# Reading the interface of a minibinder against an Actinomycetes peptidase domain

A tryptophan in a loop near the target's C terminus offers a broad aromatic surface beside strands rich in hydrophobic residues and arginines. The target is a peptidase S24/S26A/S26B/S26C domain-containing protein from Actinomycetes, and its partner is an 81-residue minibinder. All structures and binding effects here are computed rather than measured, and may be mistaken.

Target sequence: MGLARVTGVSMCPTLAPGDRLLVRYAAPVRPGDLVLARFPDGVLAVKRAAEPRLLPDGGEGWWLLSDDPHAGVDSRHRGPVAASAVAGVVLARVWPRPRWFGHRA

Starting binder: QNPELELRQVGKAIPEVLKQETGLNYSWELTKKGELIIRDPDGKPILEIGKKLSEEKSGDTTVERYEFKINSLPDIIKKHQ

Folding the sequences together gives this model.
Amino acid sequence: MGLARVTGVSMCPTLAPGDRLLVRYAAPVRPGDLVLARFPDGVLAVKRAAEPRLLPDGGEGWWLLSDDPHAGVDSRHRGPVAASAVAGVVLARVWPRPRWFGHRA
Amino acid sequence: QNPELELRQVGKAIPEVLKQETGLNYSWELTKKGELIIRDPDGKPILEIGKKLSEEKSGDTTVERYEFKINSLPDIIKKHQ
Repeated sequence: MGLARVTGVSMCPTLAPGDRLLVRYAAPVRPGDLVLARFPDGVLAVKRAAEPRLLPDGGEGWWLLSDDPHAGVDSRHRGPVAASAVAGVVLARVWPRPRWFGHRA
Repeated sequence: QNPELELRQVGKAIPEVLKQETGLNYSWELTKKGELIIRDPDGKPILEIGKKLSEEKSGDTTVERYEFKINSLPDIIKKHQ
């Protein structure tokens, strides 16, 4: 478990800069989850795991999207992201406005 | 930033999330040692966050890792579907 702070706008309107998030590391990813991912260039970002995808090499991946269709770099630009690059699932925003995002089941 | 102030903000928020998800009242406390404790209605600790272990800033995200001495939060929410 960990905390994350949003500094960019790519997940607007779902998340805004300054939002503080509760993250569960190594959690199973489901379609629609907010996830913390590390891209191949080393960049950490929060994205939406829209759907599972096969990588070009046949490995497990995810189509990761920014919630703002006009902001940030996501799978529309870079293709599917390896499942192993997903560090964790965002469970909740805990500041400034508390909200649960995680699946109950 | 002030780590103690940030833990107070998290501590206040978690009972609100738990009320939304379970309908039950939880309490929070920041100890003199700077530890965050969340307790269920019976007073049982269900979340205890200790010291900050590391911080990584990258892209649109800063990740802060904390010592989680007790964490029943996912199990509690799973039970109150």

The binder pairs its strand 5 with the backbone of target L3 and R5. Helices 1 and 2 both reach target W100, while strand 4 meets target R38 and L44.

## I77L

Is binding lost with I77L?

Result: No, predicted binding is preserved. Either isomer at this helix 2 position rests against target W100, suggesting some freedom in side-chain branching. The starting design remains the best design so far.

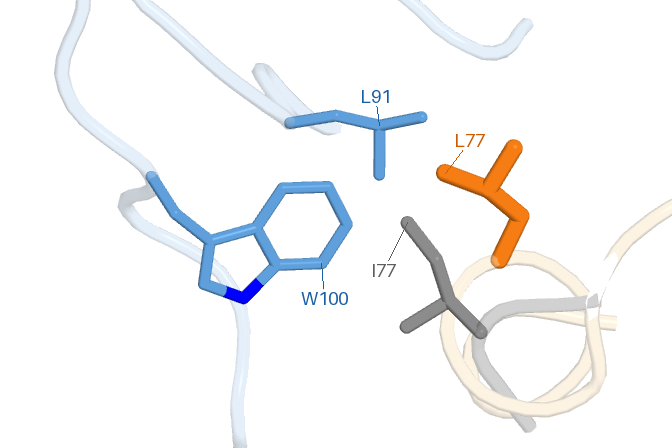
I77L beside target L91 and W100, with the old side chain gray, the new one orange and target residues blue. Each close-up shows one of several predicted models, with close polar atoms joined by dashes; a bond that most other predictions lack is treated as absent in the text.

## E6T and P74F

A candidate should at least match the best design so far. Does E6T with P74F clear that bar?

Result: Yes, it is predicted to surpass it by far. In helix 1, T6 gives up salt bridges to target R5 and R20, while binder Q9 gains a hydrogen bond to that same R20. In helix 2, F74 keeps proline's contact with target R24 and also reaches L91. The ring may bury more hydrophobic surface, but neither replacement is tested alone. Both are carried forward.

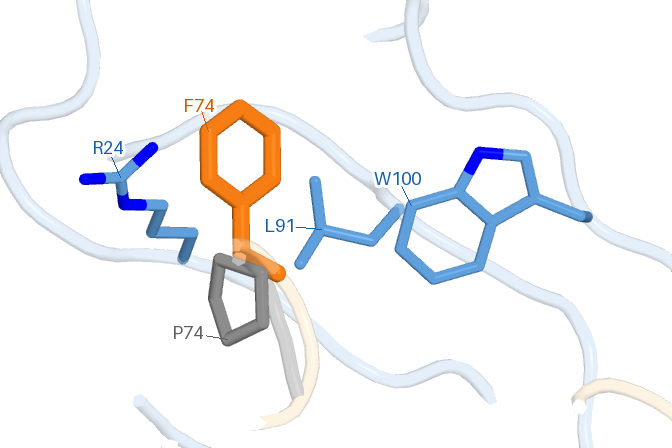
P74F with target R24, L91 and W100.

## F68M and F74L

Would a candidate with F68M and F74L outcompete the best design so far?

Result: No, it is expected to lose. M68 in strand 5 still touches target M1 and G2 but misses L22, and L74 keeps target R24 but misses L91. Each replacement trades away a ring and a leucine contact, so either could be responsible.

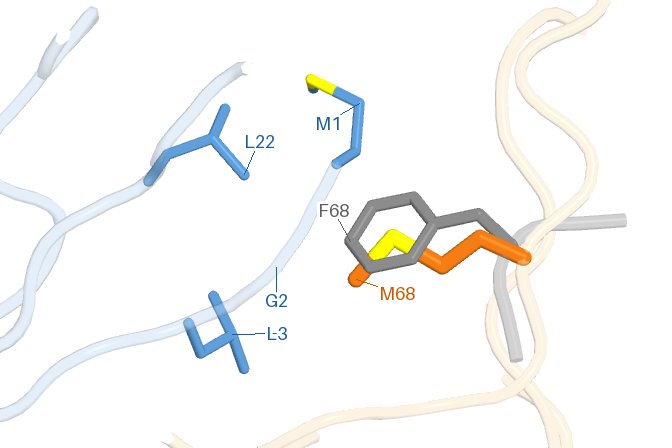
F68M with target M1, G2, L3 and L22.

## V17Y and E56L

Does V17Y with E56L retain, exceed or fall short of the binding of the best design so far?

Result: Its predicted binding falls short. Y17 in helix 1 adds a hydrogen bond to target W100 but leaves P98. L56 in strand 4 still meets target L44 but has no charge to pair with R38. Binder E21 also loses its salt bridge to target R104, so the losses plausibly outweigh the new bond.

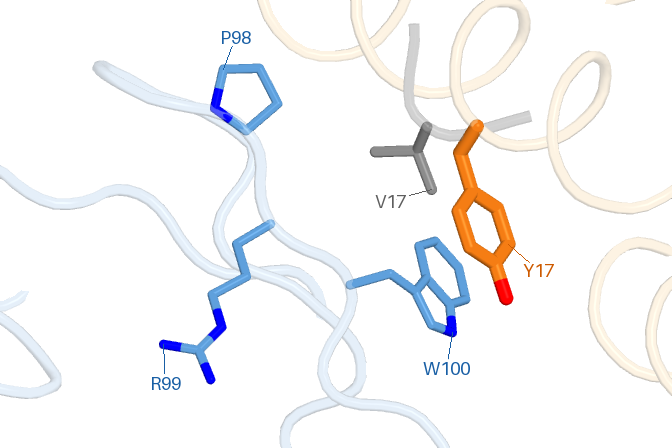
V17Y with target P98, R99 and W100.

## E21L and V63T

Is binding lost with E21L and V63T?

Result: Yes, predicted binding declines. L21 in helix 1 stays on target W100 without the salt bridge to R104. T63 in strand 5 still meets target L36 and L44, but brings a hydroxyl to these greasy side chains, which may be costly.

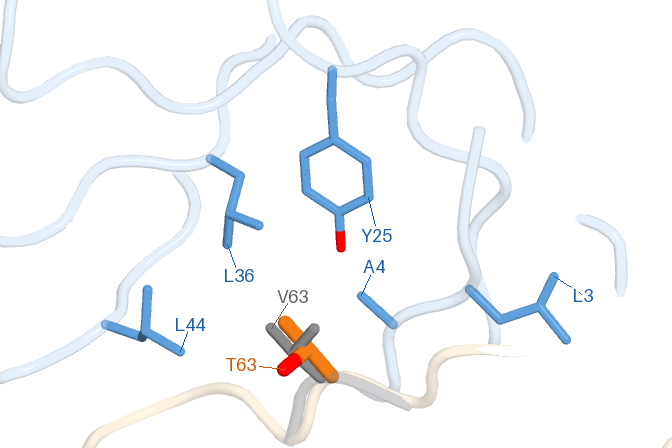
V63T with target L3, A4, Y25, L36 and L44.

## Y66I and Q81S

Is a candidate with Y66I and Q81S at least as good as the best design so far?

Result: No, it is predicted to fall far short. Beforehand, Y66 in strand 5 lies against target L3, and the terminal Q81 against target R104. The candidate cannot be placed reliably on the target, so there are no new contacts to explain the drop.

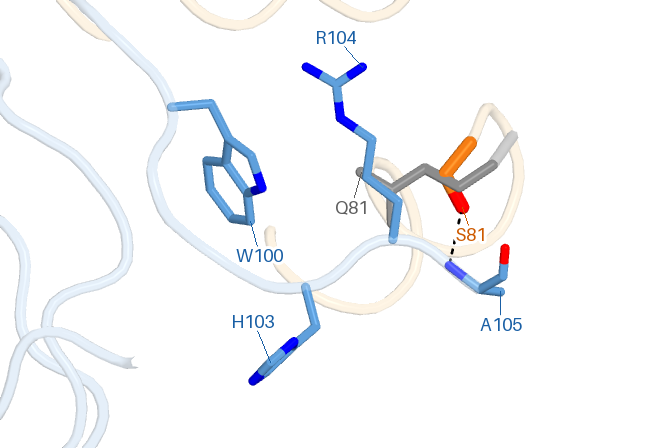
Q81S with target W100, H103, R104 and A105.

## F74W

Would F74W outcompete the best design so far?

Result: Plausibly not; the predictions look evenly matched. The larger ring keeps target R24 and L91 and extends to W100. There seems to be room for it but no clear reward, and F74 stays.

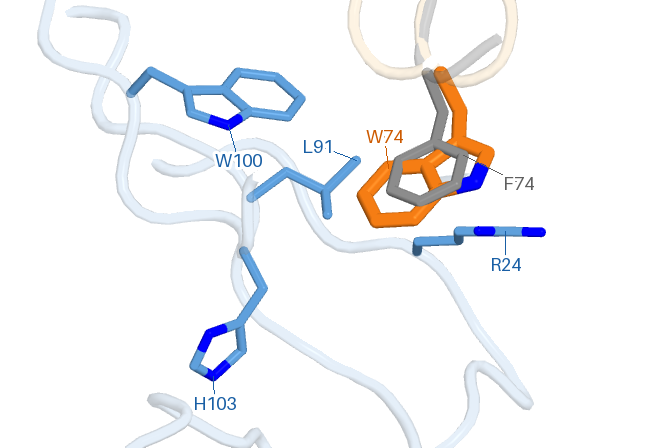
F74W with target R24, L91, W100 and H103.

## A13G

Does A13G retain, exceed or fall short of the binding of the best design so far?

Result: Its predicted binding exceeds it by a wide margin. A13 in helix 1 presses against target V94 and P98, which glycine only grazes. Meanwhile, binder T6 gains a hydrogen bond to target R20, and both T6 and Q9 settle against that arginine. Glycine usually destabilizes a helix, but removing the methyl may let this one seat better. A13G is carried forward.

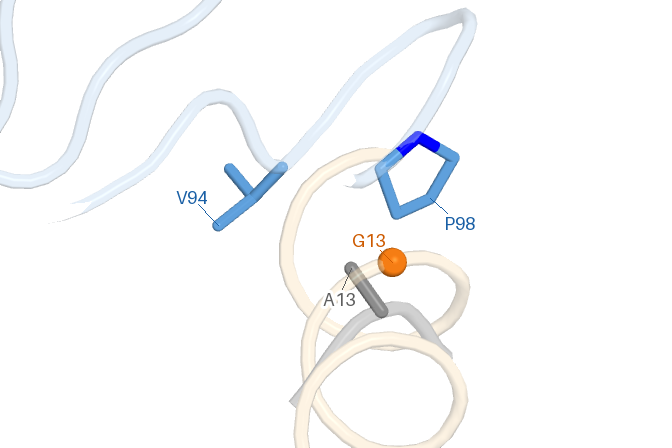
A13G with target V94 and P98.

## E21I and F74Y

Is binding lost with E21I and F74Y?

Result: No, modelled binding holds. I21 keeps target W100 but forfeits the salt bridge to R104. Y74 keeps target R24 and L91 but not W100, which F74 now reaches. New contacts, including a hydrogen bond from binder Q20 to the backbone of target W100, may compensate. Neither replacement is kept.

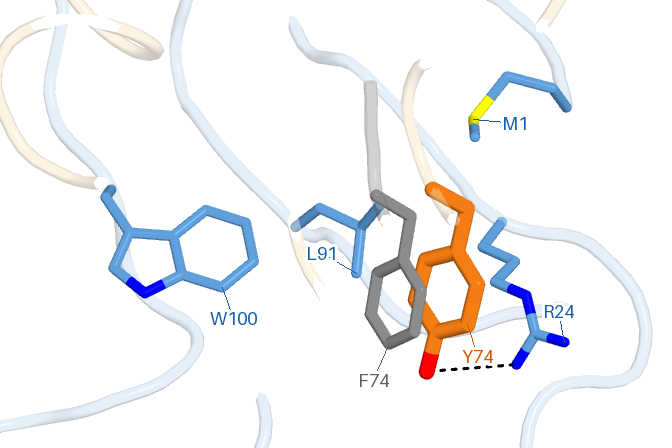
F74Y with target M1, R24, L91 and W100.

## Y66N

Does Y66N meet the standard of the best design so far?

Result: No, it is computed to fall short. Tyrosine covers target L3, whereas the short, polar asparagine hardly reaches it. Binder F74 also shifts from target L91 and W100 to M1, suggesting that the effect spreads beyond strand 5.

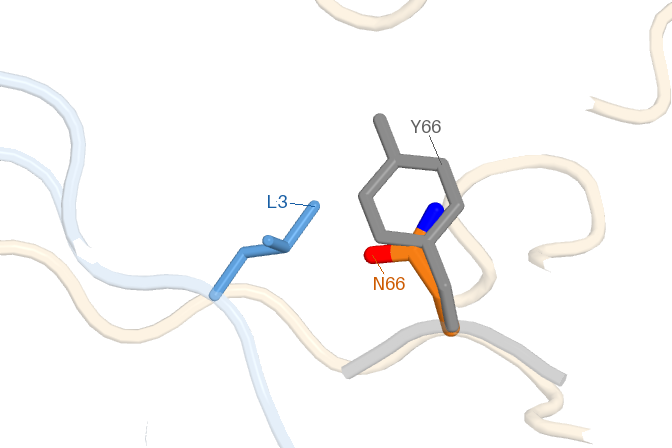
Y66N with target L3.

## V17W and E21W

Would V17W with E21W outcompete the best design so far?

Result: No, the prediction is that it would lose. W17 keeps target W100 and exchanges P98 for L22 and A92. W21 touches target W100 and R104 but cannot form a salt bridge. Binder Q9, T61 and E64 each lose a contact, so the added bulk may disturb the wider fit.

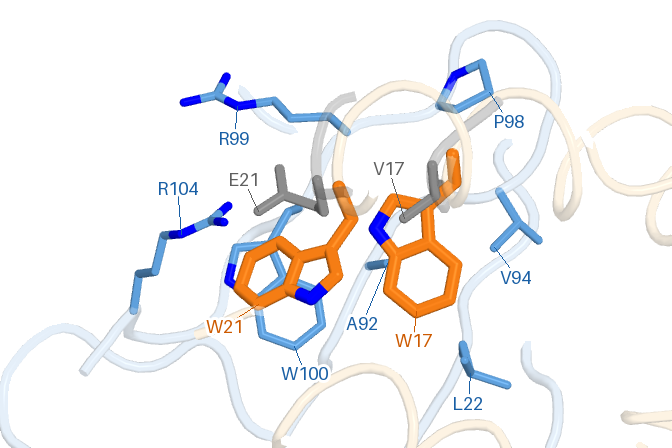
V17W and E21W with target L22, A92, P98, W100 and R104.

## Q9I and K12V

Does Q9I with K12V match, beat or trail the best design so far?

Result: It trails in predicted binding. In helix 1, I9 still lies against target R20 and W95 but cannot hydrogen-bond to the arginine, and V12 loses lysine's contact with target W95. Binder T6 also lets go of target R20. Longer side chains with polar tips seem better suited here.

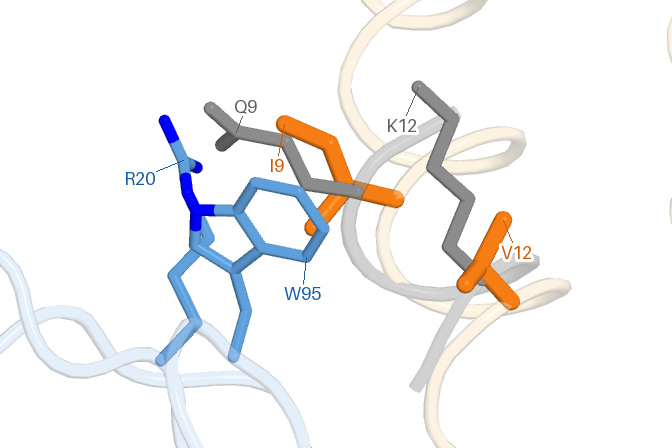
Q9I and K12V with target R20 and W95.

## T6Y

Is binding lost with T6Y?

Result: Yes, predicted binding declines sharply. Tyrosine touches target R20 without threonine's hydrogen bond. Binder Q9 no longer rests against that arginine, and binder K12 leaves target W95, as though the large ring unseats helix 1.

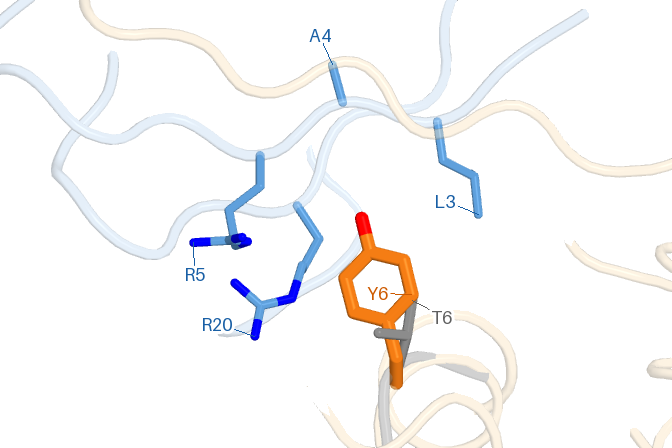
T6Y with target L3, A4, R5 and R20.

## G59P

Does G59P clear the bar set by the best design so far?

Result: Yes, it is predicted to match it. Glycine in the loop between strands 4 and 5 only brushes the target. With proline, the backbones of binder residues 58 and 59 gain hydrogen bonds to target T7, but S58 loses its bond to target G42. The trade appears even, and the candidate is not adopted.

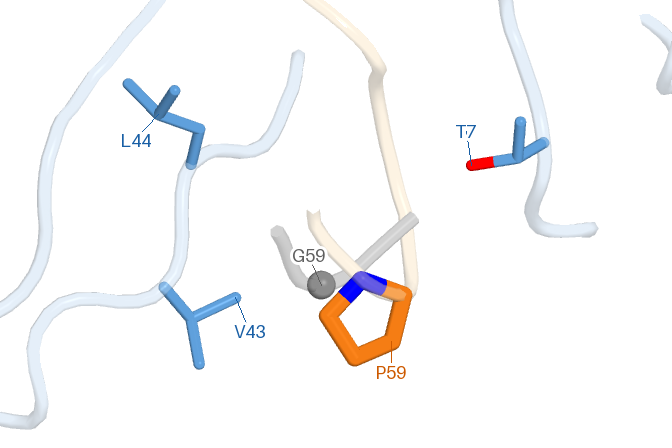
G59P with target T7, V43 and L44.

## E64T and R65F

Would E64T with R65F outcompete the best design so far?

Result: No, it is expected to lose heavily. In strand 5, T64 keeps the backbone bond to target L3 but loses the packing there and the salt bridge to target R20. F65 meets target Y25 more fully than arginine does, while binder F68 slips off target L3 and L22. The lost charge pair may matter, though it is not isolated.

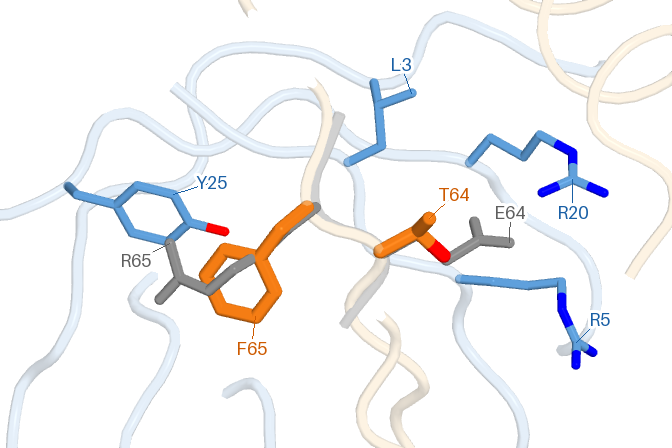
E64T and R65F with target L3, R5, R20 and Y25.

## G59P and T61V

Does G59P with T61V retain, exceed or fall short of the binding of the best design so far?

Result: Its predicted binding exceeds it. Both new residues make backbone hydrogen bonds to target T7. V61 in strand 5 keeps target L44 and exchanges L36 for A45 and V46, a nonpolar patch likely to prefer a methyl to a hydroxyl. Since G59P alone is neutral, the gain probably comes from valine, alone or with the proline. Both are kept.

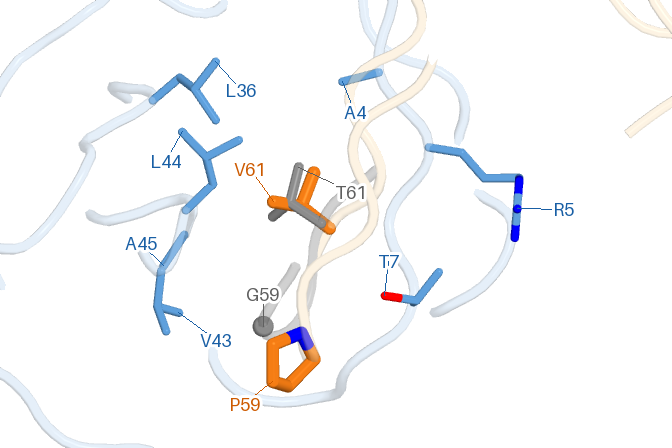
T61V and G59P with target T7, L36, V43, L44 and A45.

## The final design

The best design overall carries E6T, A13G, G59P, T61V and P74F. It is predicted to bind far better than the start, with a confidently modelled interface.

Final sequence: QNPELTLRQVGKGIPEVLKQETGLNYSWELTKKGELIIRDPDGKPILEIGKKLSEEKSPDVTVERYEFKINSLFDIIKKHQ

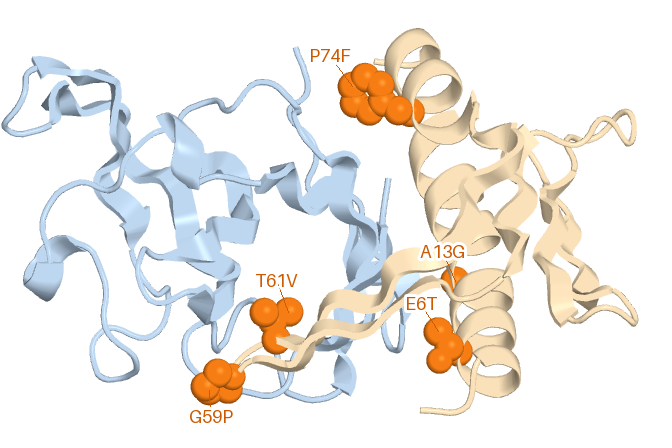
The final complex, with the target pale blue, the binder pale orange and side chains that differ from the start as orange spheres.

## What this target wants

The predictions favor a binder whose residues 59 to 64 make backbone hydrogen bonds along the target's N-terminal stretch. Valines at 61 and 63 suit the patch around target L44, and aromatic rings at 66 and 68 cover target L3 and L22. Another ring at 74 spans target R24 and L91, with phenylalanine, tryptophan and tyrosine all appearing acceptable.

In helix 1, they favor threonine at 6 and glutamine at 9 to hydrogen-bond with target R20, glycine at 13, and a compact valine at 17. Isoleucine or leucine at 77 serves against target W100. Glutamates at 56 and 64 look worth keeping opposite target R38 and R20, though the evidence comes from paired replacements, while the salt bridge from 21 seems dispensable. The predictions argue against a bulky ring at 6 or a small polar residue at 66 and, less certainly, against large aromatics at 17 or a hydroxyl at 63.